Substitutions in an antibody Fv directed at a TerB family protein

The target was a TerB family tellurite resistance protein from Myxococcota: MSYHRAVTFDDLEEGERIALMGLVRLMVHVDGEFSREEVQALSGLARDLGAARFWASMSEVQTMEVGDLTAIVGEVARPEIREWMYGVLLGIAAVDGIADGESELLGWLMDAWSLGD

The starting binder was an antibody Fv: VH: DVQLQESGPSLVKPSQTLSLTCSVTGDSVTRGMWSWIRKFPGNRLEYMGYVFVGGLTAYNPSLKSRISITRDTSKNQYYLDLNSVTTEDTATYYCANLNRDYWGQGTLVTVSA VL: DIVLTQSPATLSVTPGNSVSLSCRASQSVSDNLHWYQQKSHESPRLLIKYASTLQSGIPSRFRGRGRGTRFRLSINSVETEDFGMYFCQQSKSWPYTFGGGTKLEIK

Here is the predicted structure of the unmutated complex.
């Protein structure tokens, strides 16, 4: 039996925080626009993680180049964090049907982290 | 098997745009990073840029706004456009997906008057 | 940009002997350092991923080690098929960069 509690920013290494926020940013860009349901899911994630730090982190990643974000994502090593982050992103993408760009991003992440095997 | 094939002109005049096509078979250009890498005379390699999921791109700052990388998912191809070329752009150009170790054969492009 | 400096530029070796190739990064790349081989008239080929992970189909005489700024590629008992160019490549920070290469040639 696994014991589940909400992950907060205190549970994440700095690189993991940037990876999560970078992936959220990339997901928004590949989708083209936020649905109402996706905005609600993001708001819920922000509340669970810590809202002030969430918005500060989002501002931080908005100015980063895509290549730097993907490199930071590739450095996430902890399997439980990889699986948790994948689940978070899948949950956000799935609230209103997964768009083609979101599916491409999730597929890339699965390959990068060797998930799903 | 996955194959990448570069195609385009082998000779381009200075100030023109170098345009190359990478045709991909056996995998989809929607999967991961699809890159252009060039090898100069003297064996120096330069990672030029890539197109990523959703059509997102990243370009080497050394190429500034001269470079454009795009894809056509219906043809399973991706493209390089390099504007305002000079003789310093003479190189062998490879299309590649480094994460999966896919490489084209390379195509030599000479920039000469 | 992260500069990768490979040494030596040329390494002459008699087949059967062992060699070690160096790659130094201008700042830490953690383990995001990869080794490629390129023989004459061929495309590059990935040997080692993430500093030390030997790729499928690559002979076990190849071994990578290192972390941070200092990396080495070792080839135990060099075979005639091993001659060619060797490049390190970092994927830590955009833009990704290659080292200047080491030419492995017959002595």
């Amino acid at each position: 039996m696994s014991y589940h509690r909400a992950v907060t920013f205190d549970d994440l290494e700095e690189g993991e925080r940037i990876a999560l926020m970078g992936l959220v940013r990339l997901m928004v860009h590949v989708d083209g626009e936020f649905s109402r349901e996706e905005v609600q899911a993001l708001s819920g994630l922000a509340r669970d993680l810590g809202a002030a730090r969430f918005w500060a982190s989002m501002s931080e990643v908005q100015t980063m180049e895509v290549g730097d974000l993907t490199a930071i994502v590739g450095e996430v090593a902890r399997p439980e964090i990889r699986e948790w982050m994948y689940g978070v992103l899948l949950g956000i993408a799935a609230v209103d049907g997964i768009a083609d760009g979101e599916s491409e991003l999730l597929g890339w992440l699965m390959d990068a982290w060797s998930l799903g095997d | 098997d996955v194959q990448l094939q570069e195609s385009g002109p082998s000779l381009v005049k200075p100030s023109q745009t170098l345009s190359l096509t990478c045709s991909v078979t056996g995998d989809s250009v929607t999967r991961g990073m699809w890159s252009w890498i060039r090898k100069f005379p003297g064996n120096r390699l330069e990672y030029m840029g890539y197109v990523f999921v959703g059509g997102l791109t990243a370009y080497n700052p050394s190429l500034k706004s001269r470079i454009s990388i795009t894809r056509d998912t219906s043809k399973n191809q991706y493209y390089l456009d390099l504007n305002s070329v000079t003789t310093e752009d003479t190189a062998t150009y490879y299309c590649a997906n480094l994460n999966r170790d896919y490489w084209g054969q390379g195509t030599l492009v000479t920039v000469s008057a | 940009d992260i500069v990768l400096t490979q040494s030596p530029a040329t390494l002459s070796v008699t087949p059967g002997n062992s060699v070690s190739l160096s790659c130094r990064a201008s700042q830490s790349v953690s383990d995001n350092l990869h080794w490629y081989q390129q023989k004459s008239h061929e495309s590059p080929r990935l040997l080692i991923k993430y500093a030390s992970t030997l790729q499928s189909g690559i002979p076990s005489r190849f071994r990578g080690r290192g972390r941070g700024t200092r990396f080495r590629l070792s080839i135990n008992s060099v075979e005639t098929e091993d001659f060619g160019m060797y490049f390190c490549q970092q994927s830590k920070s955009w833009p990704y960069t290659f080292g200047g290469g080491t030419k492995l040639e017959i002595k």

Heavy-chain residues carry the prefix H:, light-chain residues carry L:, and target residues have no prefix. Numbering is sequential along each chain. All structures and binding effects described here were inferred by computation, and none was observed in an experiment.

The site was largely helical. The heavy-chain loop CDR-H2 lay against V30, T70, L105 and W108, a mostly nonpolar surface, and also reached the acidic E104. CDR-H3 met D111, while the light chain contacted G67, D68 and E75. Each design was made from the best design so far and compared with it.

1. H:M33S/L:W94F changed a CDR-H1 methionine that rested on T70 and a CDR-L3 tryptophan that lay against G67 and hydrogen-bonded through its backbone to D68. The predicted effect was negative, and the starting design was retained. The phenylalanine preserved the tryptophan's contacts, whereas the short serine had no consistent contact with the target. Lost packing at T70 was a plausible cause, although the smaller ring may also have contributed.

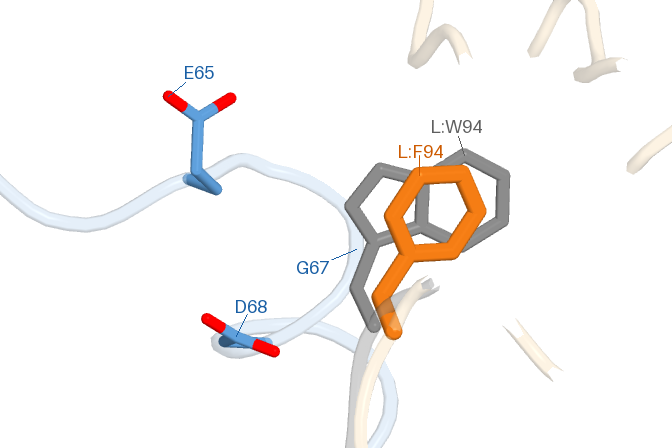
L:W94F beside target E65, G67 and D68, with the old side chain in gray, the new one in orange and target residues in blue. These views use one predicted model apiece and draw its polar contacts as dashes; some don't hold up in repeat predictions, and the text doesn't count them.

2. H:M33P/L:W94F paired the same light-chain substitution, next to G67 and D68, with a proline in place of the methionine on T70. Predicted binding was greatly reduced. The Fv could not be placed reliably on the target, so there were no contacts to interpret. Because this design differed from design 1 only at H:33, proline appeared less suitable there than serine, perhaps because it restricts the backbone and lacks an amide hydrogen.

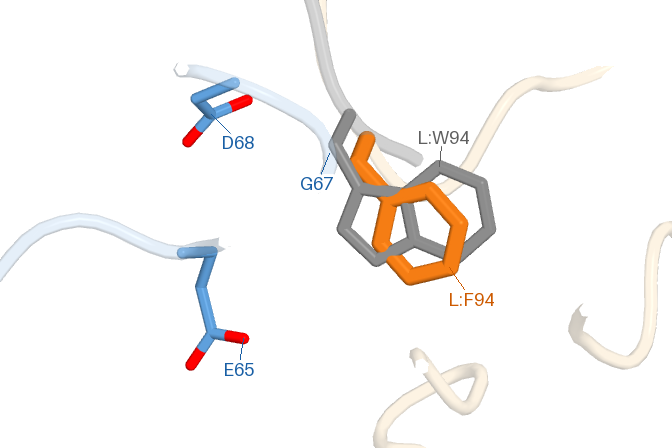
L:W94F with target E65, G67 and D68.

3. H:G32W put a large aromatic side chain on a CDR-H1 glycine that had only grazed W108. The result was a poorer predicted binder. The new tryptophan did pack against W108, so the contacts did not explain the outcome. The loop may have needed the flexibility or small size of glycine.

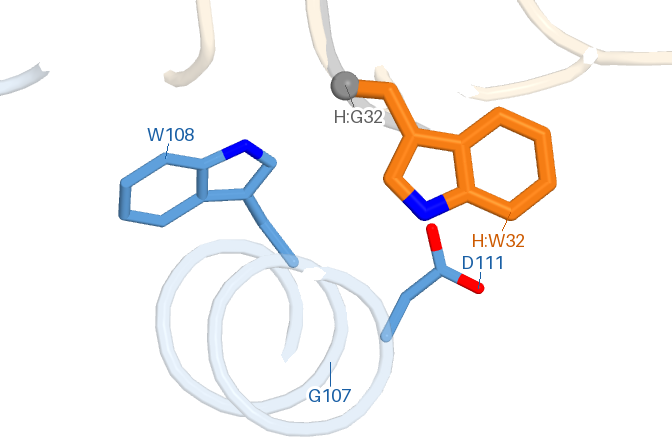
H:G32W near target G107, W108 and D111.

4. H:V53Q/L:W94H replaced the CDR-H2 valine lying against E104 and L105, together with the tryptophan at G67 and D68. Predicted affinity decreased sharply, and no dependable model of the complex emerged. Both substitutions made a packing side chain more polar, which could have made it costlier to bury, but their effects could not be separated.

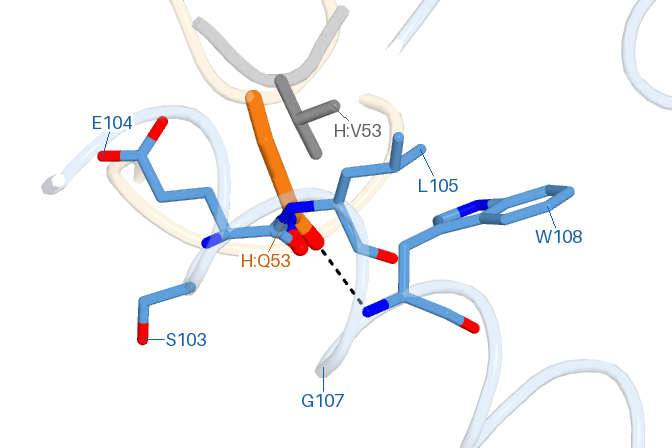
H:V53Q among target S103, E104, L105, G107 and W108.

5. H:L56T/L:Y96N altered the CDR-H2 leucine that sat on V30 and a CDR-L3 tyrosine in marginal contact with G67, T70 and A71. The pair was expected to hurt binding severely. The position of the Fv became uncertain. Smaller polar residues may have left the surface near V30 or G67 poorly covered, though neither substitution could be singled out.

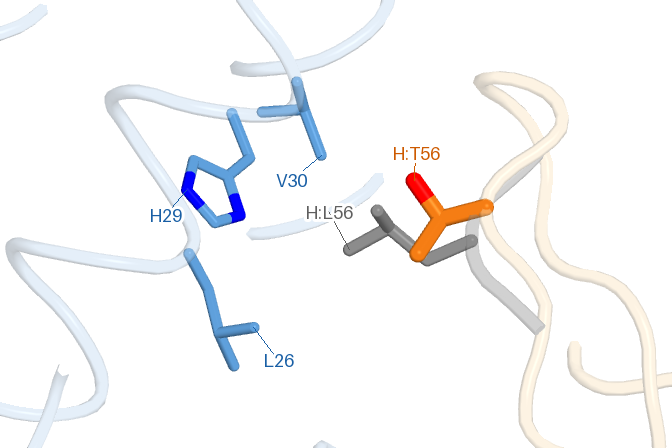
H:L56T in superimposed designs, with target L26, H29 and V30.

6. H:T30R/L:N32H exchanged a CDR-H1 threonine that touched E104 and a CDR-L1 asparagine that hydrogen-bonded to E75. Predicted binding was improved, and this became the best design so far. H:R30 kept the packing and added a salt bridge to E104, a carboxylate that framework residue H:R71 had engaged from the start. L:H32 only brushed G74 and E75. The new charge pair was the more evident explanation, but it was not tested alone.

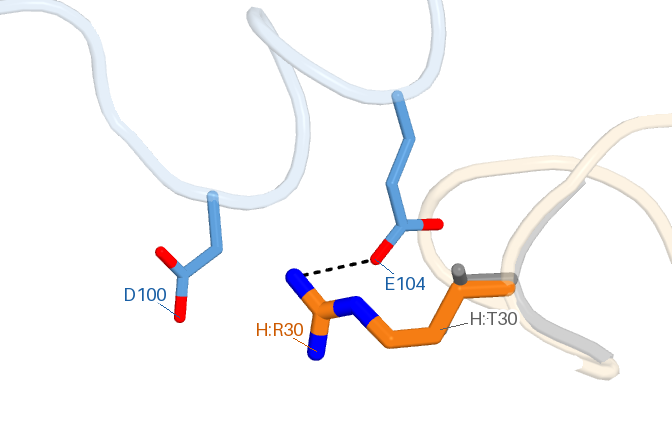
H:T30R beside target D100 and E104.

7. H:T57I/H:R100T changed a CDR-H2 threonine that scarcely reached V66 and the CDR-H3 arginine that formed a salt bridge with D111. The predicted effect was strongly negative, and the binding arrangement could not be established. Threonine has neither the charge nor the reach of arginine, so loss of the D111 pairing was a reasonable inference, with a possible further cost from the isoleucine.

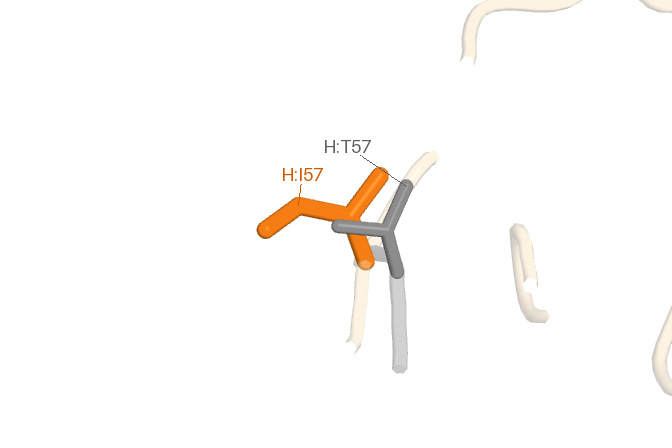
H:T57I, with no target residue near enough to be drawn.

8. L:S91D/L:K92R altered neighbors in CDR-L3. The serine had no lasting target contact, and the lysine lay along E75 in a salt bridge. Predicted affinity increased, and both substitutions were carried forward. L:R92 maintained the bridge, and L:D91 lightly touched A71. The heavy chain also resettled: H:Y50 moved its hydrogen bond from T70 to the G67 backbone, H:F52 gained packing on V66, and H:M33 lost its contacts with T70 and W108. The benefit may have come from this altered fit and could not be assigned to either substitution.

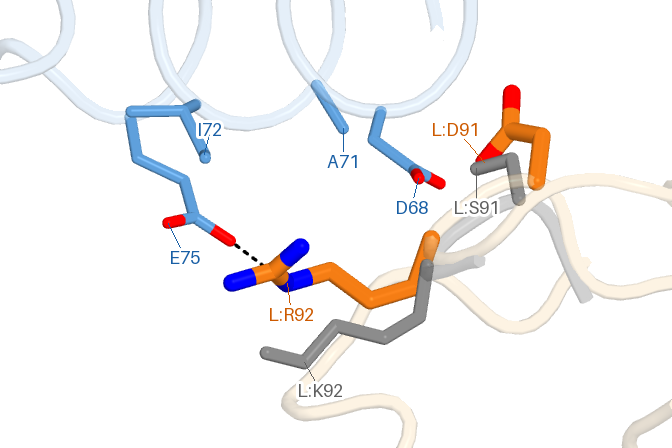
L:S91D/L:K92R in superimposed designs, with target D68, A71, I72 and E75.

9. H:F52V/H:G54E replaced the CDR-H2 phenylalanine spanning V66, T70 and W108 and the glycine whose backbone hydrogen-bonded to E104. This design was a much poorer predicted binder, with no trustworthy placement on the target. Valine probably covered less of the nonpolar patch, and a glutamate beside E104 would be expected to repel it. Either effect might have been enough.

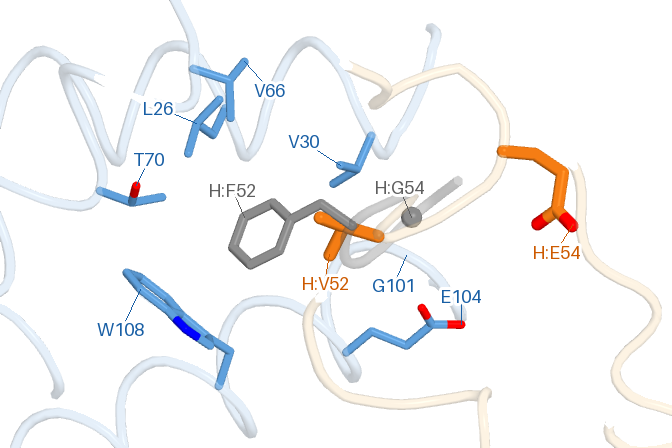
H:F52V/H:G54E in superimposed designs, with target residues including V66, T70, E104 and W108.

10. H:G54H/L:S30R changed the same glycine at E104 and a CDR-L1 serine at the fringe of E75. Predicted binding was reduced by a wide margin. Yet H:H54 retained the backbone hydrogen bond and packed against V30 and G101, L:R30 formed a salt bridge with E75, and H:R30 gained one with D100. Against these gains, packing was lost between H:F52 and V66, H:L56 and V30, and L:H32 and A71. A side chain at H:54 may have displaced its neighbors, an interpretation consistent with design 9 but isolated in neither design.

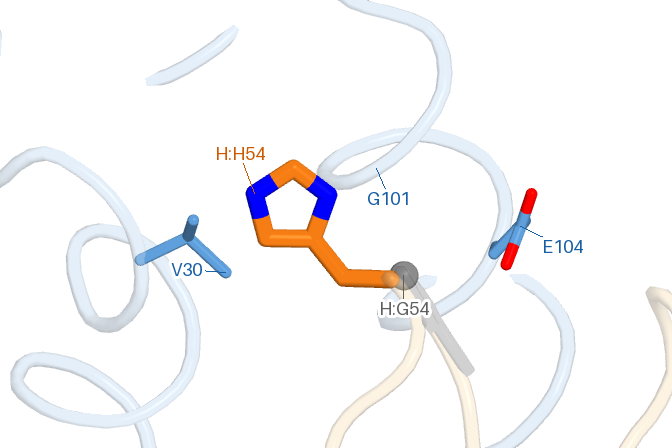
H:G54H with target V30, G101 and E104.

11. L:S93K lengthened a CDR-L3 residue that had made only glancing contact with D68. The predicted effect was positive, and the lysine joined the best design so far. It lay against D68 and formed a salt bridge with it. As the sole substitution it could be credited with the gain, probably because it brought a positive charge within reach of a carboxylate while leaving the other contacts intact.

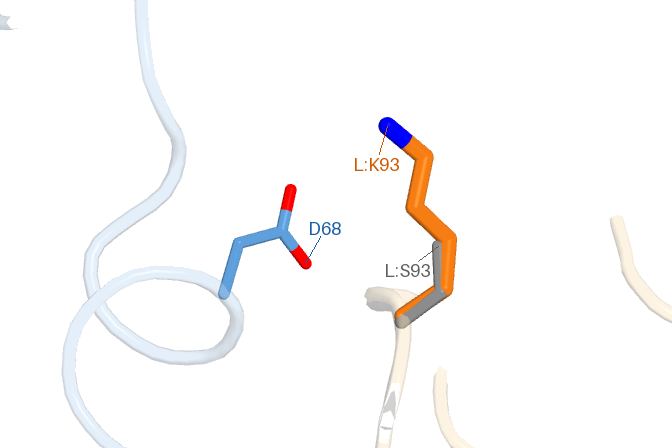
L:S93K beside target D68.

12. L:R92H replaced the arginine that was salt-bridged to E75. Predicted affinity decreased steeply. The histidine touched E75 and hydrogen-bonded to it, but the salt bridge was gone. H:Y50 returned from the G67 backbone to T70, H:F52 left V66, and L:H32 left A71. Histidine is mostly uncharged at neutral pH and shorter than arginine or lysine, which suggested that this position needed a long, positive side chain.

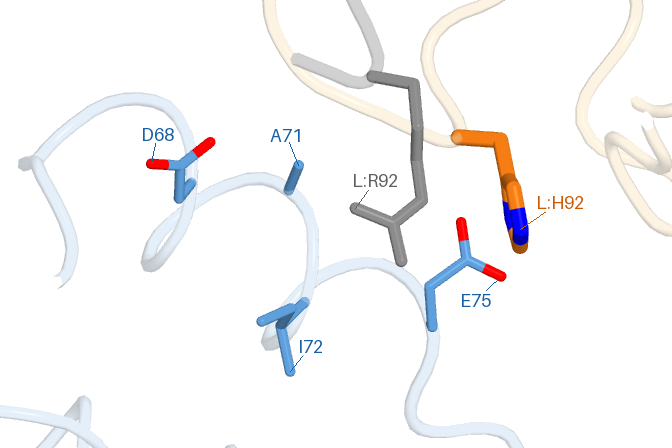
L:R92H with target D68, A71, I72 and E75.

13. L:R92K/L:W94G restored lysine in place of the arginine paired with E75 and removed the tryptophan side chain, which by then rested on E65. The combination was expected to hurt binding. The lysine kept the salt bridge, and the glycine kept the backbone hydrogen bond to D68. However, the E65 packing disappeared, and L:Y96 lost its hold on G67. The tryptophan may have helped to support the loop, although a cost from the lysine could not be excluded.

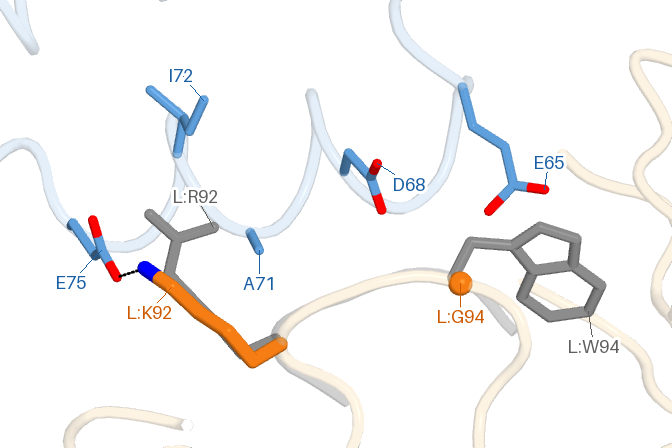
L:R92K/L:W94G with target E65, D68, A71, I72 and E75.

14. H:L56M/L:R92H changed the leucine contacting H29 and V30 along with the arginine bridging to E75. A far poorer predicted binder resulted. The methionine spread across L26, H29, V30 and V66, while the histidine again gave a hydrogen bond in place of the salt bridge, with the same losses elsewhere as in design 12. Since L:R92H alone had carried a large penalty, it probably dominated here, and the value of the methionine remained unknown.

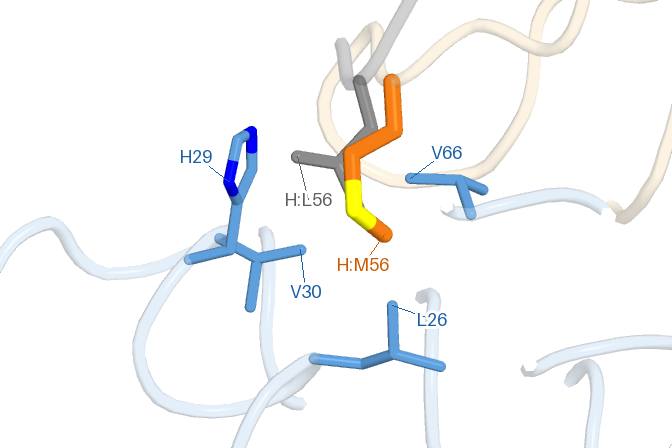
H:L56M among target L26, H29, V30 and V66.

15. H:F52Y/L:S30N added a hydroxyl to the ring lying on V66, T70 and W108, and replaced the serine that skimmed E75. The predicted effect was large and negative, and the complex could not be modelled with confidence. A hydroxyl may have been hard to accommodate on that mostly nonpolar surface, but the asparagine's share was not resolved.

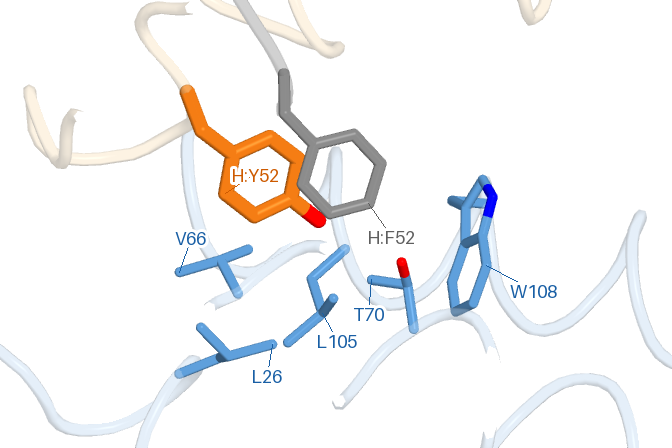
H:F52Y with target L26, V66, T70, L105 and W108.

16. H:F52H changed only the phenylalanine covering V66, T70 and W108. Predicted binding was much reduced. The histidine retained T70 but lost V66 and W108, and new packing of H:V53 on W108 did not compensate. Taken with the valine and tyrosine designs, this suggested that the patch favored a ring of phenylalanine's size without polar atoms.

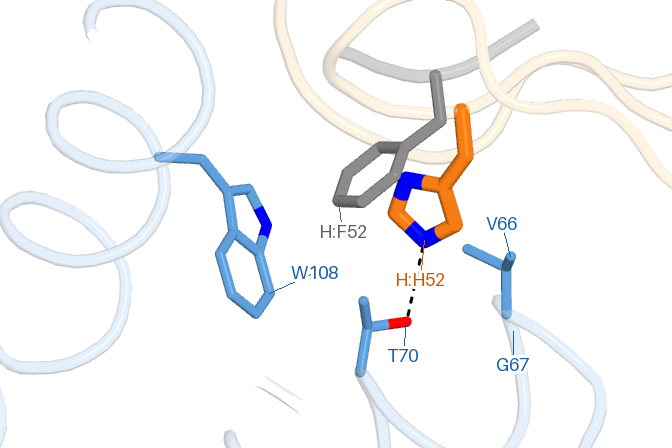
H:F52H with target V66, G67, T70 and W108.

17. L:Y96K replaced the tyrosine that had come to lie on G67 and hydrogen-bond to its backbone. There was a large decrease in predicted affinity. The lysine found no stable partner on the target, and L:K93 lost its salt bridge to D68. As design 5 had hinted, the tyrosine probably suited the exposed backbone at G67, and it may also have held CDR-L3 in position.

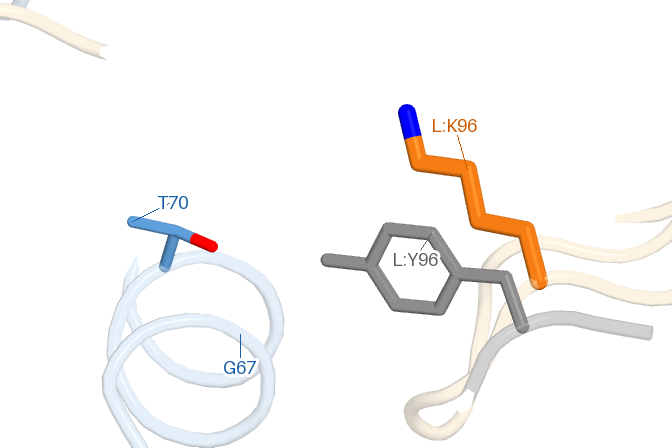
L:Y96K beside target G67 and T70.

The best design overall was design 11, which carried H:T30R/L:N32H/L:S91D/L:K92R/L:S93K. It was a far better predicted binder than the starting Fv, and its interface was modelled with confidence.

Its sequence was: VH: DVQLQESGPSLVKPSQTLSLTCSVTGDSVRRGMWSWIRKFPGNRLEYMGYVFVGGLTAYNPSLKSRISITRDTSKNQYYLDLNSVTTEDTATYYCANLNRDYWGQGTLVTVSA VL: DIVLTQSPATLSVTPGNSVSLSCRASQSVSDHLHWYQQKSHESPRLLIKYASTLQSGIPSRFRGRGRGTRFRLSINSVETEDFGMYFCQQDRKWPYTFGGGTKLEIK

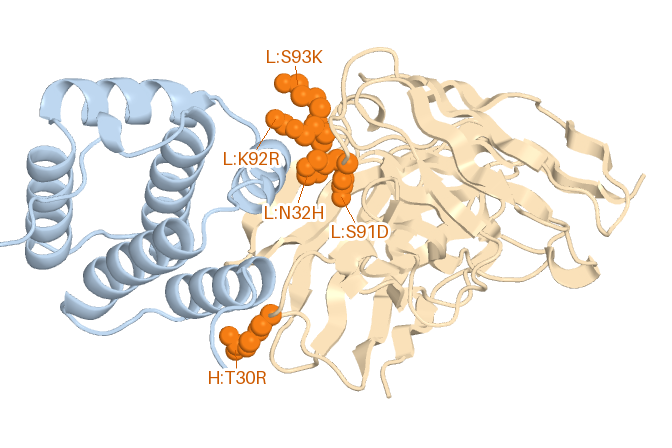
The whole final complex, with the target in pale blue, the binder in pale orange and side chains that differ from the start as orange spheres.

For this target, the predictions favored long, positive side chains placed against particular carboxylates: H:R30 and H:R71 at E104, H:R100 at D111, L:R92 at E75 and L:K93 at D68. Alongside these they favored nonpolar packing by CDR-H2, with H:F52 on V66, T70 and W108, H:V53 on L105, and H:L56 on H29 and V30. The aromatic residues H:Y50, L:W94 and L:Y96 held the stretch from E65 to D68, and L:H32 contacted A71 and E75 in the final model. Single substitutions gave the clearest support for H:F52, L:R92, L:K93 and L:Y96.

The predictions disfavored histidine at L:92, a smaller or more polar residue at H:52, and loss of the ring at L:96. They also argued against bulk at H:G32 and, less directly, against bulk at H:G54 or proline at H:33. Added contacts or positive charge were not sufficient in themselves, and predicted affinity increased only where the central packing and existing salt bridges were preserved.